A glutamate flanked by hydrophobic side chains marks this site on the target, a bacterial DNA-binding protein. The binder is an antibody Fv, whose starting design meets the site mainly through its heavy-chain loops. All structures and binding outcomes described here are computational predictions, and none has been measured.

Target sequence: MKYLIDTHIFLWMLFDETKLTEQAKKILSNINNEIYISLVSYWEISLKFSIGKIELEGIKPDELPDKAKDLGIQLLKITEYEVSTFYKLPRFEHKDPFDRLIIWQAINNNLILISKDKNFEDYLKFGLRLL

Starting design: VH: EVQLVESGGGLIQPGGSLRLSCVVSGFTLFRLPYSWIRQAPGKGLEWVSVILALGETSYADSVKGRFTISRDSSQNTLYLQMNSLRAEDTAVYYCARDLFSRHAWGQGTLVTVSS VL: DIQMTQSPSPLSASVGDRVTITCQASQDISKKLNWYQQKPGKAPKLLIHDAEYLQAGVPSRFSGSGSGTDFTFTISSLQPEDIATYYCQQFYSTPWTFGGGTKVEIK

Folding the sequences together gives this model.
């Protein structure tokens, strides 16, 4: 199975696994599953780190891709199509552009999105597959 | 909390083989890097091997070609297959989860290689 | 391979003394260095990760500093329960080598 993790799930895999559900841990621990992280997540982390909204326990955002490789997490690049068609995804109550672009990538790439944010359920009718 | 329990140590003759097991339990992500570390009696710590999430492995030169690290994620178990054992392989063998702030160590299992 | 040179080895000090252990890497390892405490008959315990960050539950008398090739581990006021062997370990590249250890004793 192919999965996309949101930014929070990625950070919890690295820093606080107690916030992951048993189901998420089972899926993420199964090496037969392909786990992707969006390039958007790295941008979000770097931005929030620079303004003091995220703490990384002494490591820097530019070290995170190597940590992801150690965990076998693959990069999902952004395409021209994805960013230019982003306007087609409704905003609803969820105003975070990082989350909405990650959702849009999950839909366009037919990936199951792993997230704890219940507001993402609003996008199931637009083709989001959510864990 | 994460617990790592090693087993399979014992007395073996030089040239013999032994397989160590490390059962990982508790509420933990089994995709993290895991290592074997050893300590000869009265000596310091020596890193032996690591396995990464997708099966990439690395070994200390002293064991390369003789030892094989592996993992069975369905049983949350790490293994160290030790072949062509030598007297200098006598040590307590620890398994450890090696990710910066999330380190965890087992209690170790003793391997004694002597005739 | 990255060589880790640890000093002094051994070290004797009195209760209440400031204890300093140094670790020198054979190449720049940034802050990719851990400090471990090992008491006799026990598994090692991580005290400090990434050169300076204290693990949860580790007393504040322990500290670490450094970057690049030179690293320092300090016990600000030595206590009887701090009798142990202390190891540095680099995790910049495999093999993840340890220093030779510093046995700390009360004189």

Binder residues are labelled HC (heavy chain) or LC (light chain), and numbering is sequential along each chain. Each variant is compared with the parent, the best design up to that point.

## Variant 1: HC 27 and 54

Swapping HC phenylalanine 27 to tyrosine and HC leucine 54 to tyrosine reduces predicted binding. HC Tyr54 gains hydrogen bonds to target Gly72 and Gln74, but HC Tyr27 leaves target Glu22 and Lys25 to lie against Glu17. HC Thr28 and Leu29 lose their hydrogen bonds to that glutamate, suggesting that disruption of CDR-H1 outweighs the gain.

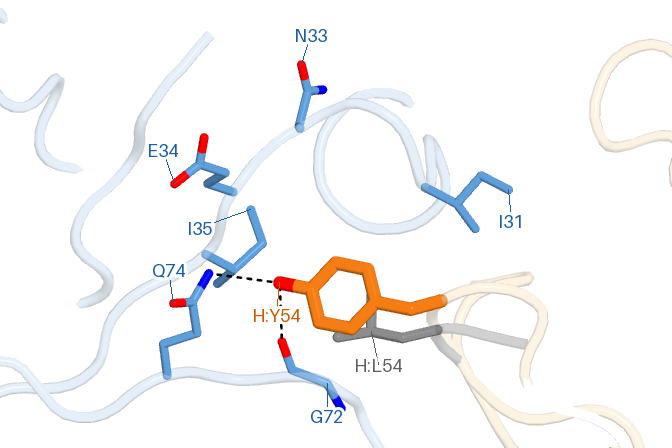
HC leucine 54 to tyrosine near target Gly72 and Gln74, with the old side chain gray, the new one orange and target residues blue. Each close-up shows one of several predicted models, with close polar atoms joined by dashes; some don't hold up in repeat predictions, and the text doesn't count them.

## Variant 2: HC 53 and 100

HC alanine 53 to tyrosine, with HC phenylalanine 100 to arginine, is predicted to be severely damaging. In the parent, the alanine touches target Leu71 and shares a backbone hydrogen bond with Asp70, while the phenylalanine rests on target Leu14, Phe15 and Lys67. The variant cannot be placed reliably, so crowding and an ill-suited charge are only possible explanations.

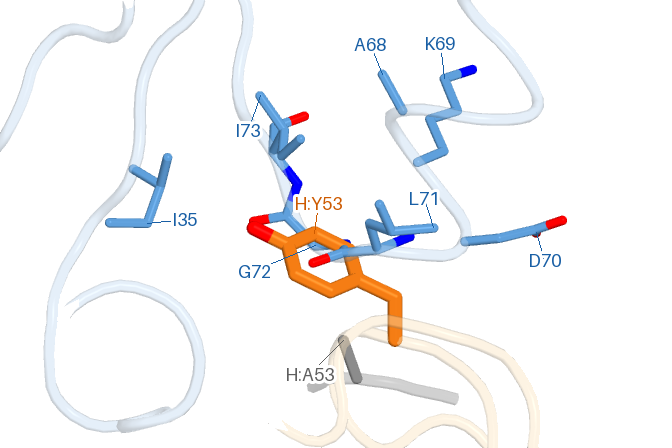
HC alanine 53 to tyrosine, overlaid on the parent's pose near target Asp70, Leu71 and Gly72.

## Variant 3: HC 101 and 102

With HC serine 101 to leucine and HC arginine 102 to glutamine, predicted binding is improved. HC Leu101 trades a hydrogen bond to target Glu57 for packing against it. HC Gln102 keeps the arginine's bond to the target backbone at Met13 and adds others at Leu14 and Glu17. An amide, which both donates and accepts hydrogen bonds, plausibly suits this exposed backbone. Both swaps are carried forward.

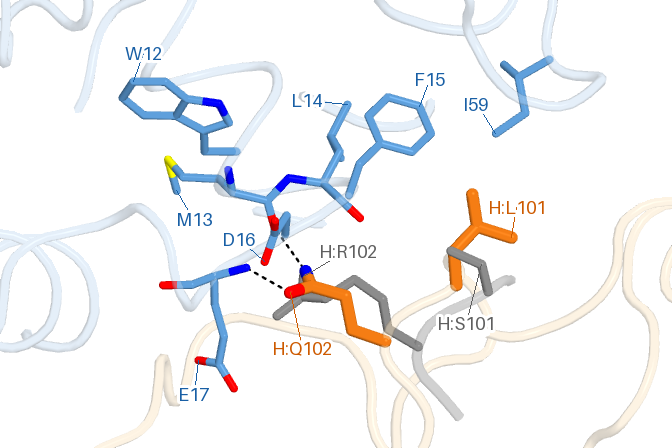
HC arginine 102 to glutamine and HC serine 101 to leucine, with target Met13, Leu14, Phe15 and Glu17.

## Variant 4: HC 33

Changing HC proline 33 to arginine sharply reduces predicted binding. The proline only grazes the target, whereas the arginine forms a salt bridge with target Asp70. However, that aspartate loses its packing with HC Leu52 and its backbone bond with HC Ala53. The rigid proline may matter for positioning nearby residues.

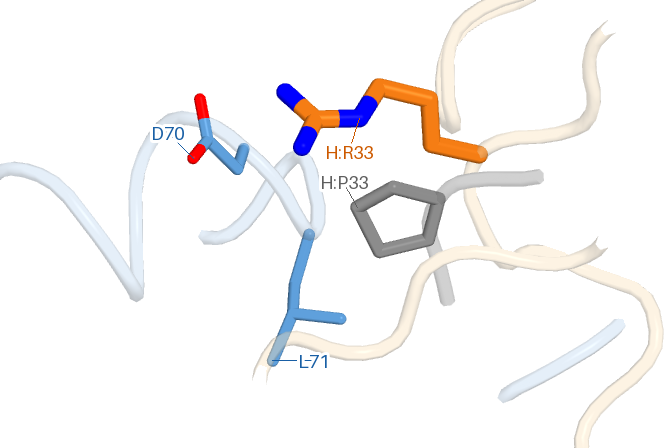
HC proline 33 to arginine beside target Asp70 and Leu71.

## Variant 5: HC 29 and 30

Together, HC leucine 29 to methionine and HC phenylalanine 30 to leucine are predicted to be harmful. HC Met29 still touches target Met13 and Leu28 but gives up its packing and backbone bond with Glu17. HC Leu30 loses the backbone bond to target Ser29. Even conservative swaps can apparently unsettle this loop's main chain.

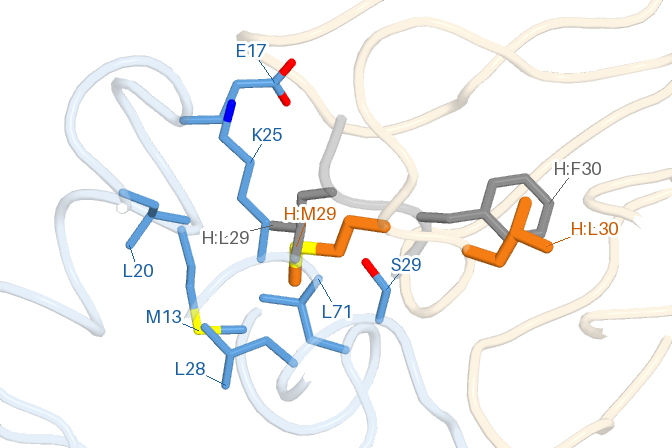
HC leucine 29 to methionine and HC phenylalanine 30 to leucine, with target Met13, Glu17, Leu28 and Ser29.

## Variant 6: HC 27, 99 and 100

The combination of HC phenylalanine 27 to arginine, HC leucine 99 to phenylalanine and HC phenylalanine 100 to leucine is predicted to be advantageous. HC Arg27 preserves the contacts with target Glu22 and Lys25. In the parent, HC Leu99 has no consistent partner and HC Phe100 rests only on target Lys67. Now HC Phe99 covers target Leu14, Lys67 and Leu71, while HC Leu100 reaches target Leu14, Phe15, Ile59 and Lys67.

Moving the ring along by one position probably buries this hydrophobic patch more fully, although no swap is tested alone. This variant becomes the parent.

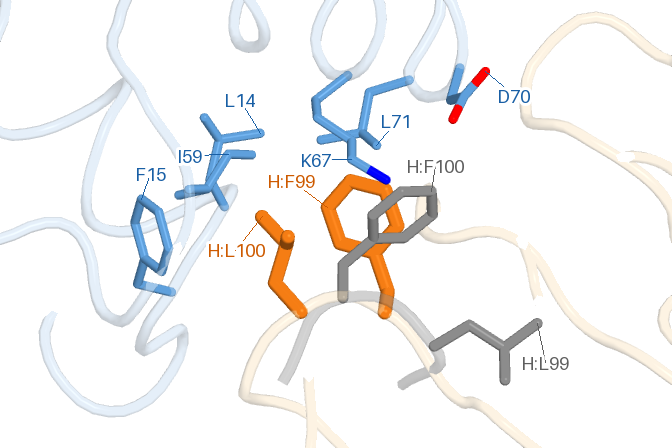
HC phenylalanine 100 to leucine and HC leucine 99 to phenylalanine, with target Leu14, Phe15, Ile59, Lys67 and Leu71.

## Variant 7: HC 102

Returning HC glutamine 102 to arginine reduces predicted binding. The arginine gains a salt bridge with target Glu17 but loses the bond to its backbone, along with packing against target Phe15 and Asp16. Because this swap stands alone, it suggests that the amide's fit is worth more here than an opposite charge.

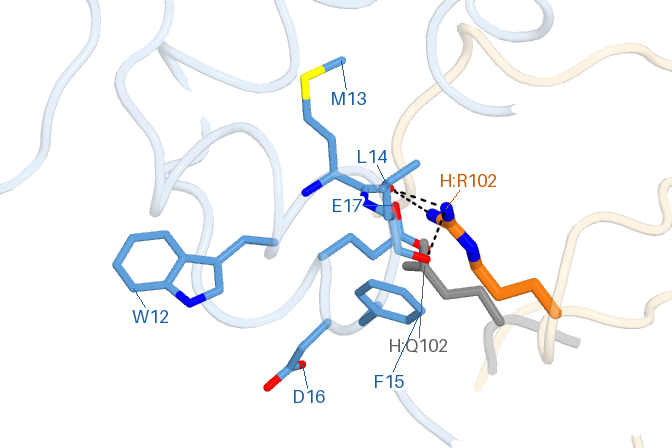
HC glutamine 102 to arginine along target residues Trp12 to Glu17.

## Variant 8: HC 54

HC leucine 54 to isoleucine is predicted to be harmful. The leucine sits against target Gly72, which the isoleucine scarcely reaches, and neighbouring HC Ala53 loses its backbone bond to target Asp70. Since the side chains are isomers, the likely cause is shape: isoleucine branches closer to the main chain.

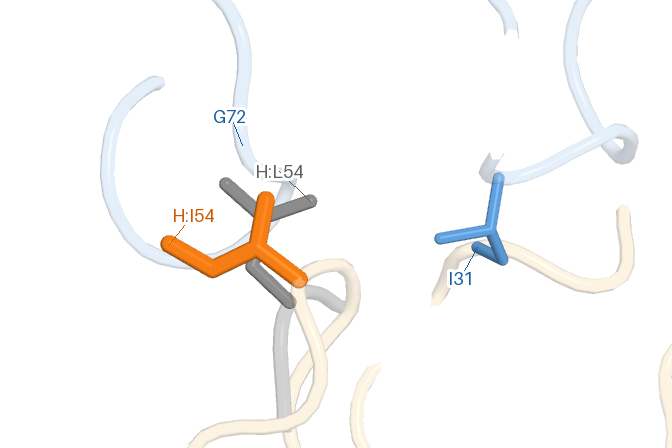
HC leucine 54 to isoleucine near target Ile31 and Gly72.

## Variant 9: HC 54 and 97

When HC leucine 54 to phenylalanine is paired with HC arginine 97 to glutamine, predicted binding is greatly reduced. The ring keeps contact with target Gly72 and adds Gln74. Neutral HC Gln97, however, cannot replace the salt bridge to target Glu17, and HC Gln102 also loses its bond to that residue's backbone. Losses around the glutamate are the likelier cause.

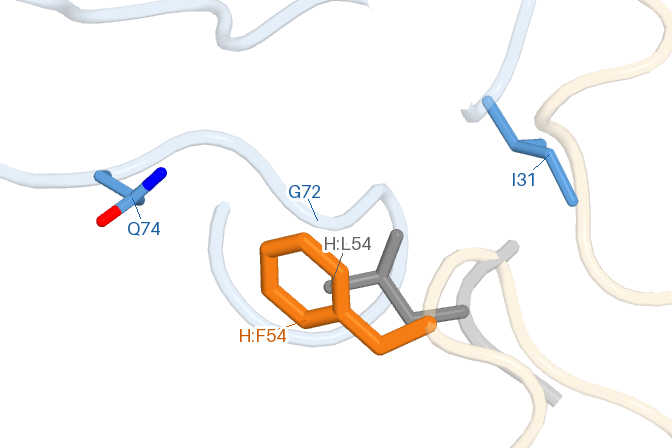
HC leucine 54 to phenylalanine with target Ile31, Gly72 and Gln74.

## Variant 10: HC 102 and LC 49

Swapping HC glutamine 102 to histidine and LC histidine 49 to tyrosine is predicted to be damaging. HC His102 bonds to the target backbone at Met13 and Leu14 but, like arginine, misses it at Glu17. LC Tyr49 largely loses the packing against target Glu57. Either change could contribute.

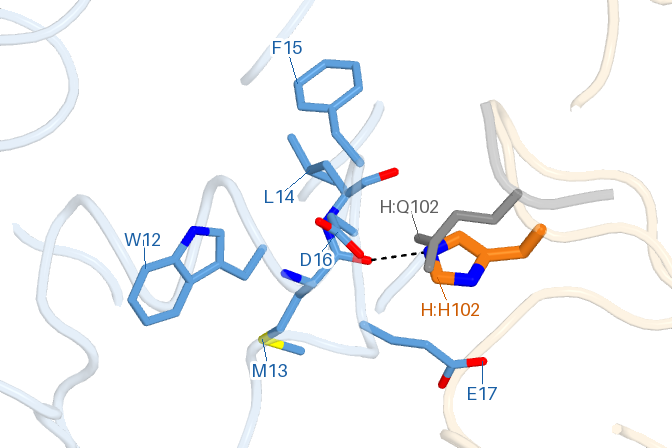
HC glutamine 102 to histidine beside target Met13, Leu14 and Glu17.

## Variant 11: HC 97 and LC 53

HC arginine 97 to lysine and LC tyrosine 53 to threonine together reduce predicted binding. Lysine preserves the salt bridge to target Glu17, while the small threonine only brushes target Glu57 and Gly58, where the ring lay. The lost packing is the visible difference, though lysine may also be an imperfect substitute.

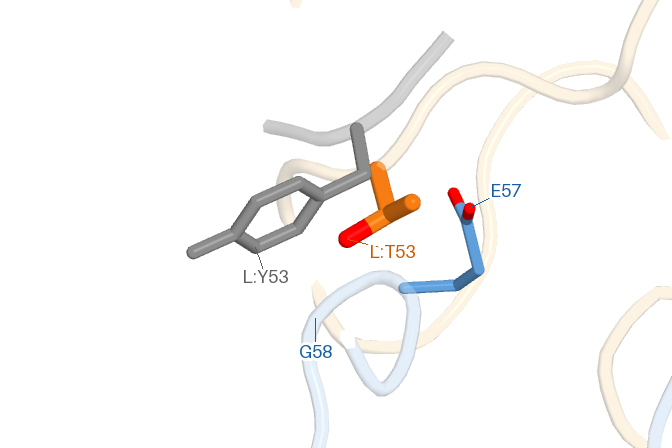
LC tyrosine 53 to threonine next to target Glu57 and Gly58.

## Variant 12: HC 53 and LC 32

HC alanine 53 to serine, with LC lysine 32 to isoleucine, is predicted to be very harmful. The serine extends hydrogen bonding along the target backbone from Asp70 to Leu71 and Gly72. The isoleucine forfeits the salt bridge to target Glu63, and HC Leu32 slips off target Leu71. The added bonds apparently do not compensate.

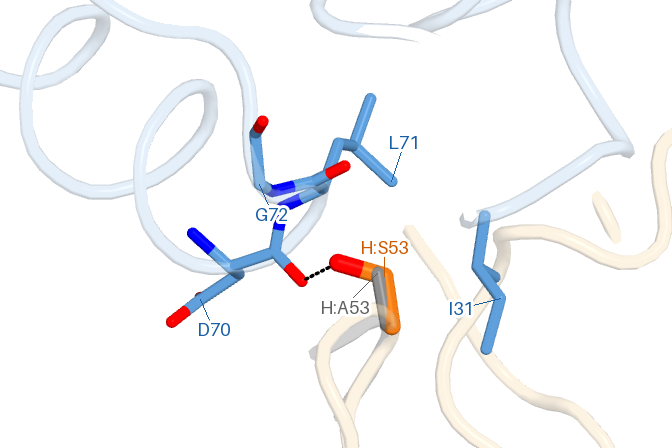
HC alanine 53 to serine with target Asp70, Leu71 and Gly72.

## Variant 13: HC 30 and LC 32

Combining HC phenylalanine 30 to leucine with LC lysine 32 to valine strongly reduces predicted binding. This time HC Leu30 keeps the backbone bond to target Ser29, but the bridge to target Glu63 again disappears. Both variants lacking LC Lys32 thus fare badly, which implicates its charge, although neither isolates it.

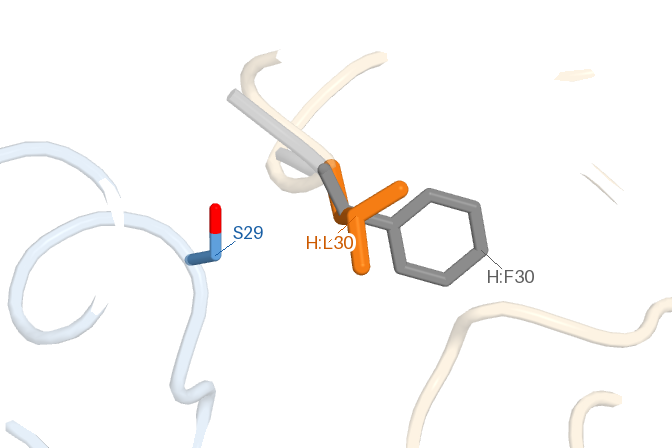
HC phenylalanine 30 to leucine beside target Ser29.

## Variant 14: HC 31 and 99

Changing HC arginine 31 to phenylalanine and HC phenylalanine 99 to isoleucine is predicted to be highly damaging. No dependable model of the complex emerges, leaving only the parent's contacts to interpret. There, HC Arg31 hydrogen-bonds to the target backbone at Leu28, Leu71 and Gly72, which a phenyl ring cannot do. Isoleucine may also cover less of the hydrophobic patch.

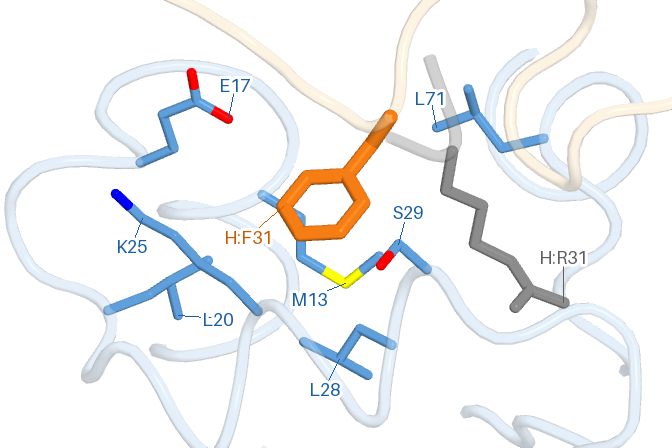
HC arginine 31 to phenylalanine with target Met13, Leu28, Ser29 and Leu71.

## Variant 15: HC 98

HC aspartate 98 to leucine is predicted to be helpful. Neither residue touches the target consistently, so the contacts do not explain the result. Removing a negative charge near an acidic site, or altering the conformational preferences of CDR-H3, might play a part. The swap joins the parent.

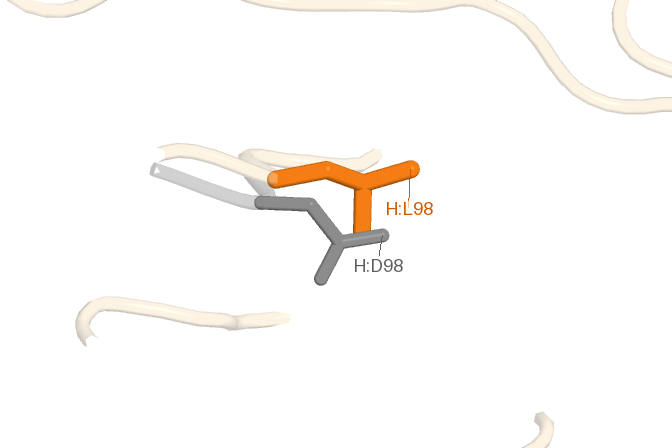
HC aspartate 98 to leucine, with no target residue near enough to be drawn.

## Variant 16: LC 50

With LC aspartate 50 to asparagine, predicted binding is essentially unchanged. The aspartate makes only marginal contact, whereas the asparagine bonds to the backbone of target Gly58. Lost packing of LC His49 on target Glu57, and of HC Gln102 on target Glu17, may offset this. The parent keeps its aspartate.

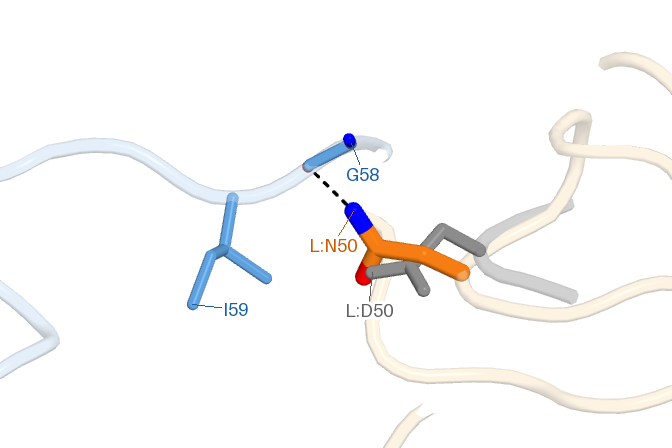
LC aspartate 50 to asparagine near target Gly58 and Ile59.

## Variant 17: HC 52 and 99

HC leucine 52 to glycine and HC phenylalanine 99 to alanine greatly reduce predicted binding. The swaps remove the side chains that lie against target Asp70 and against target Leu14, Lys67 and Leu71, respectively. Lost packing is a reasonable inference, but the variant's position on the target is too uncertain to confirm it.

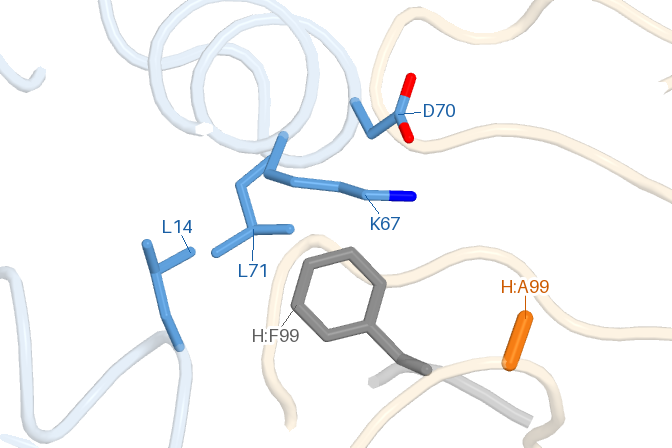
HC phenylalanine 99 to alanine, overlaid on the parent's pose with target Leu14, Lys67, Asp70 and Leu71.

## The resulting design

Variant 15 is the best design overall, with a confidently modelled interface and predicted binding much improved over the start. It carries HC Arg27, Leu98, Phe99, Leu100, Leu101 and Gln102, and its light chain is unaltered.

Final design: VH: EVQLVESGGGLIQPGGSLRLSCVVSGRTLFRLPYSWIRQAPGKGLEWVSVILALGETSYADSVKGRFTISRDSSQNTLYLQMNSLRAEDTAVYYCARLFLLQHAWGQGTLVTVSS VL: DIQMTQSPSPLSASVGDRVTITCQASQDISKKLNWYQQKPGKAPKLLIHDAEYLQAGVPSRFSGSGSGTDFTFTISSLQPEDIATYYCQQFYSTPWTFGGGTKVEIK

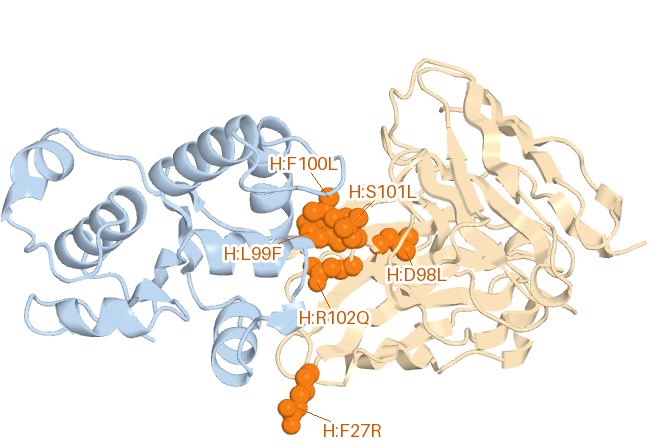
The final complex, with the target pale blue, the binder pale orange and side chains that differ from the start as orange spheres.

The predictions favor a hydrophobic CDR-H3 over target Leu14, Phe15, Ile59 and Leu71, with a ring at HC 99 and leucines at HC 100 and 101. Leucine is also preferred to aspartate at HC 98, despite making no steady contact. Around this core, they favor polar groups that meet the target backbone, namely glutamine at HC 102 and arginine at HC 31, and positive charges at HC 97 and LC 32 facing target Glu17 and Glu63. At the edges they support keeping HC Pro33, Ala53 and Leu54, the leucines at HC 29 and 52, and the ring of LC Tyr53, though most of these are judged from combined swaps.

The changes to avoid are those that remove these salt bridges, shrink the hydrophobic side chains or disturb the backbone bonds of CDR-H1 and CDR-H2. In these models, a new hydrogen bond or salt bridge seldom repays the contacts it displaces.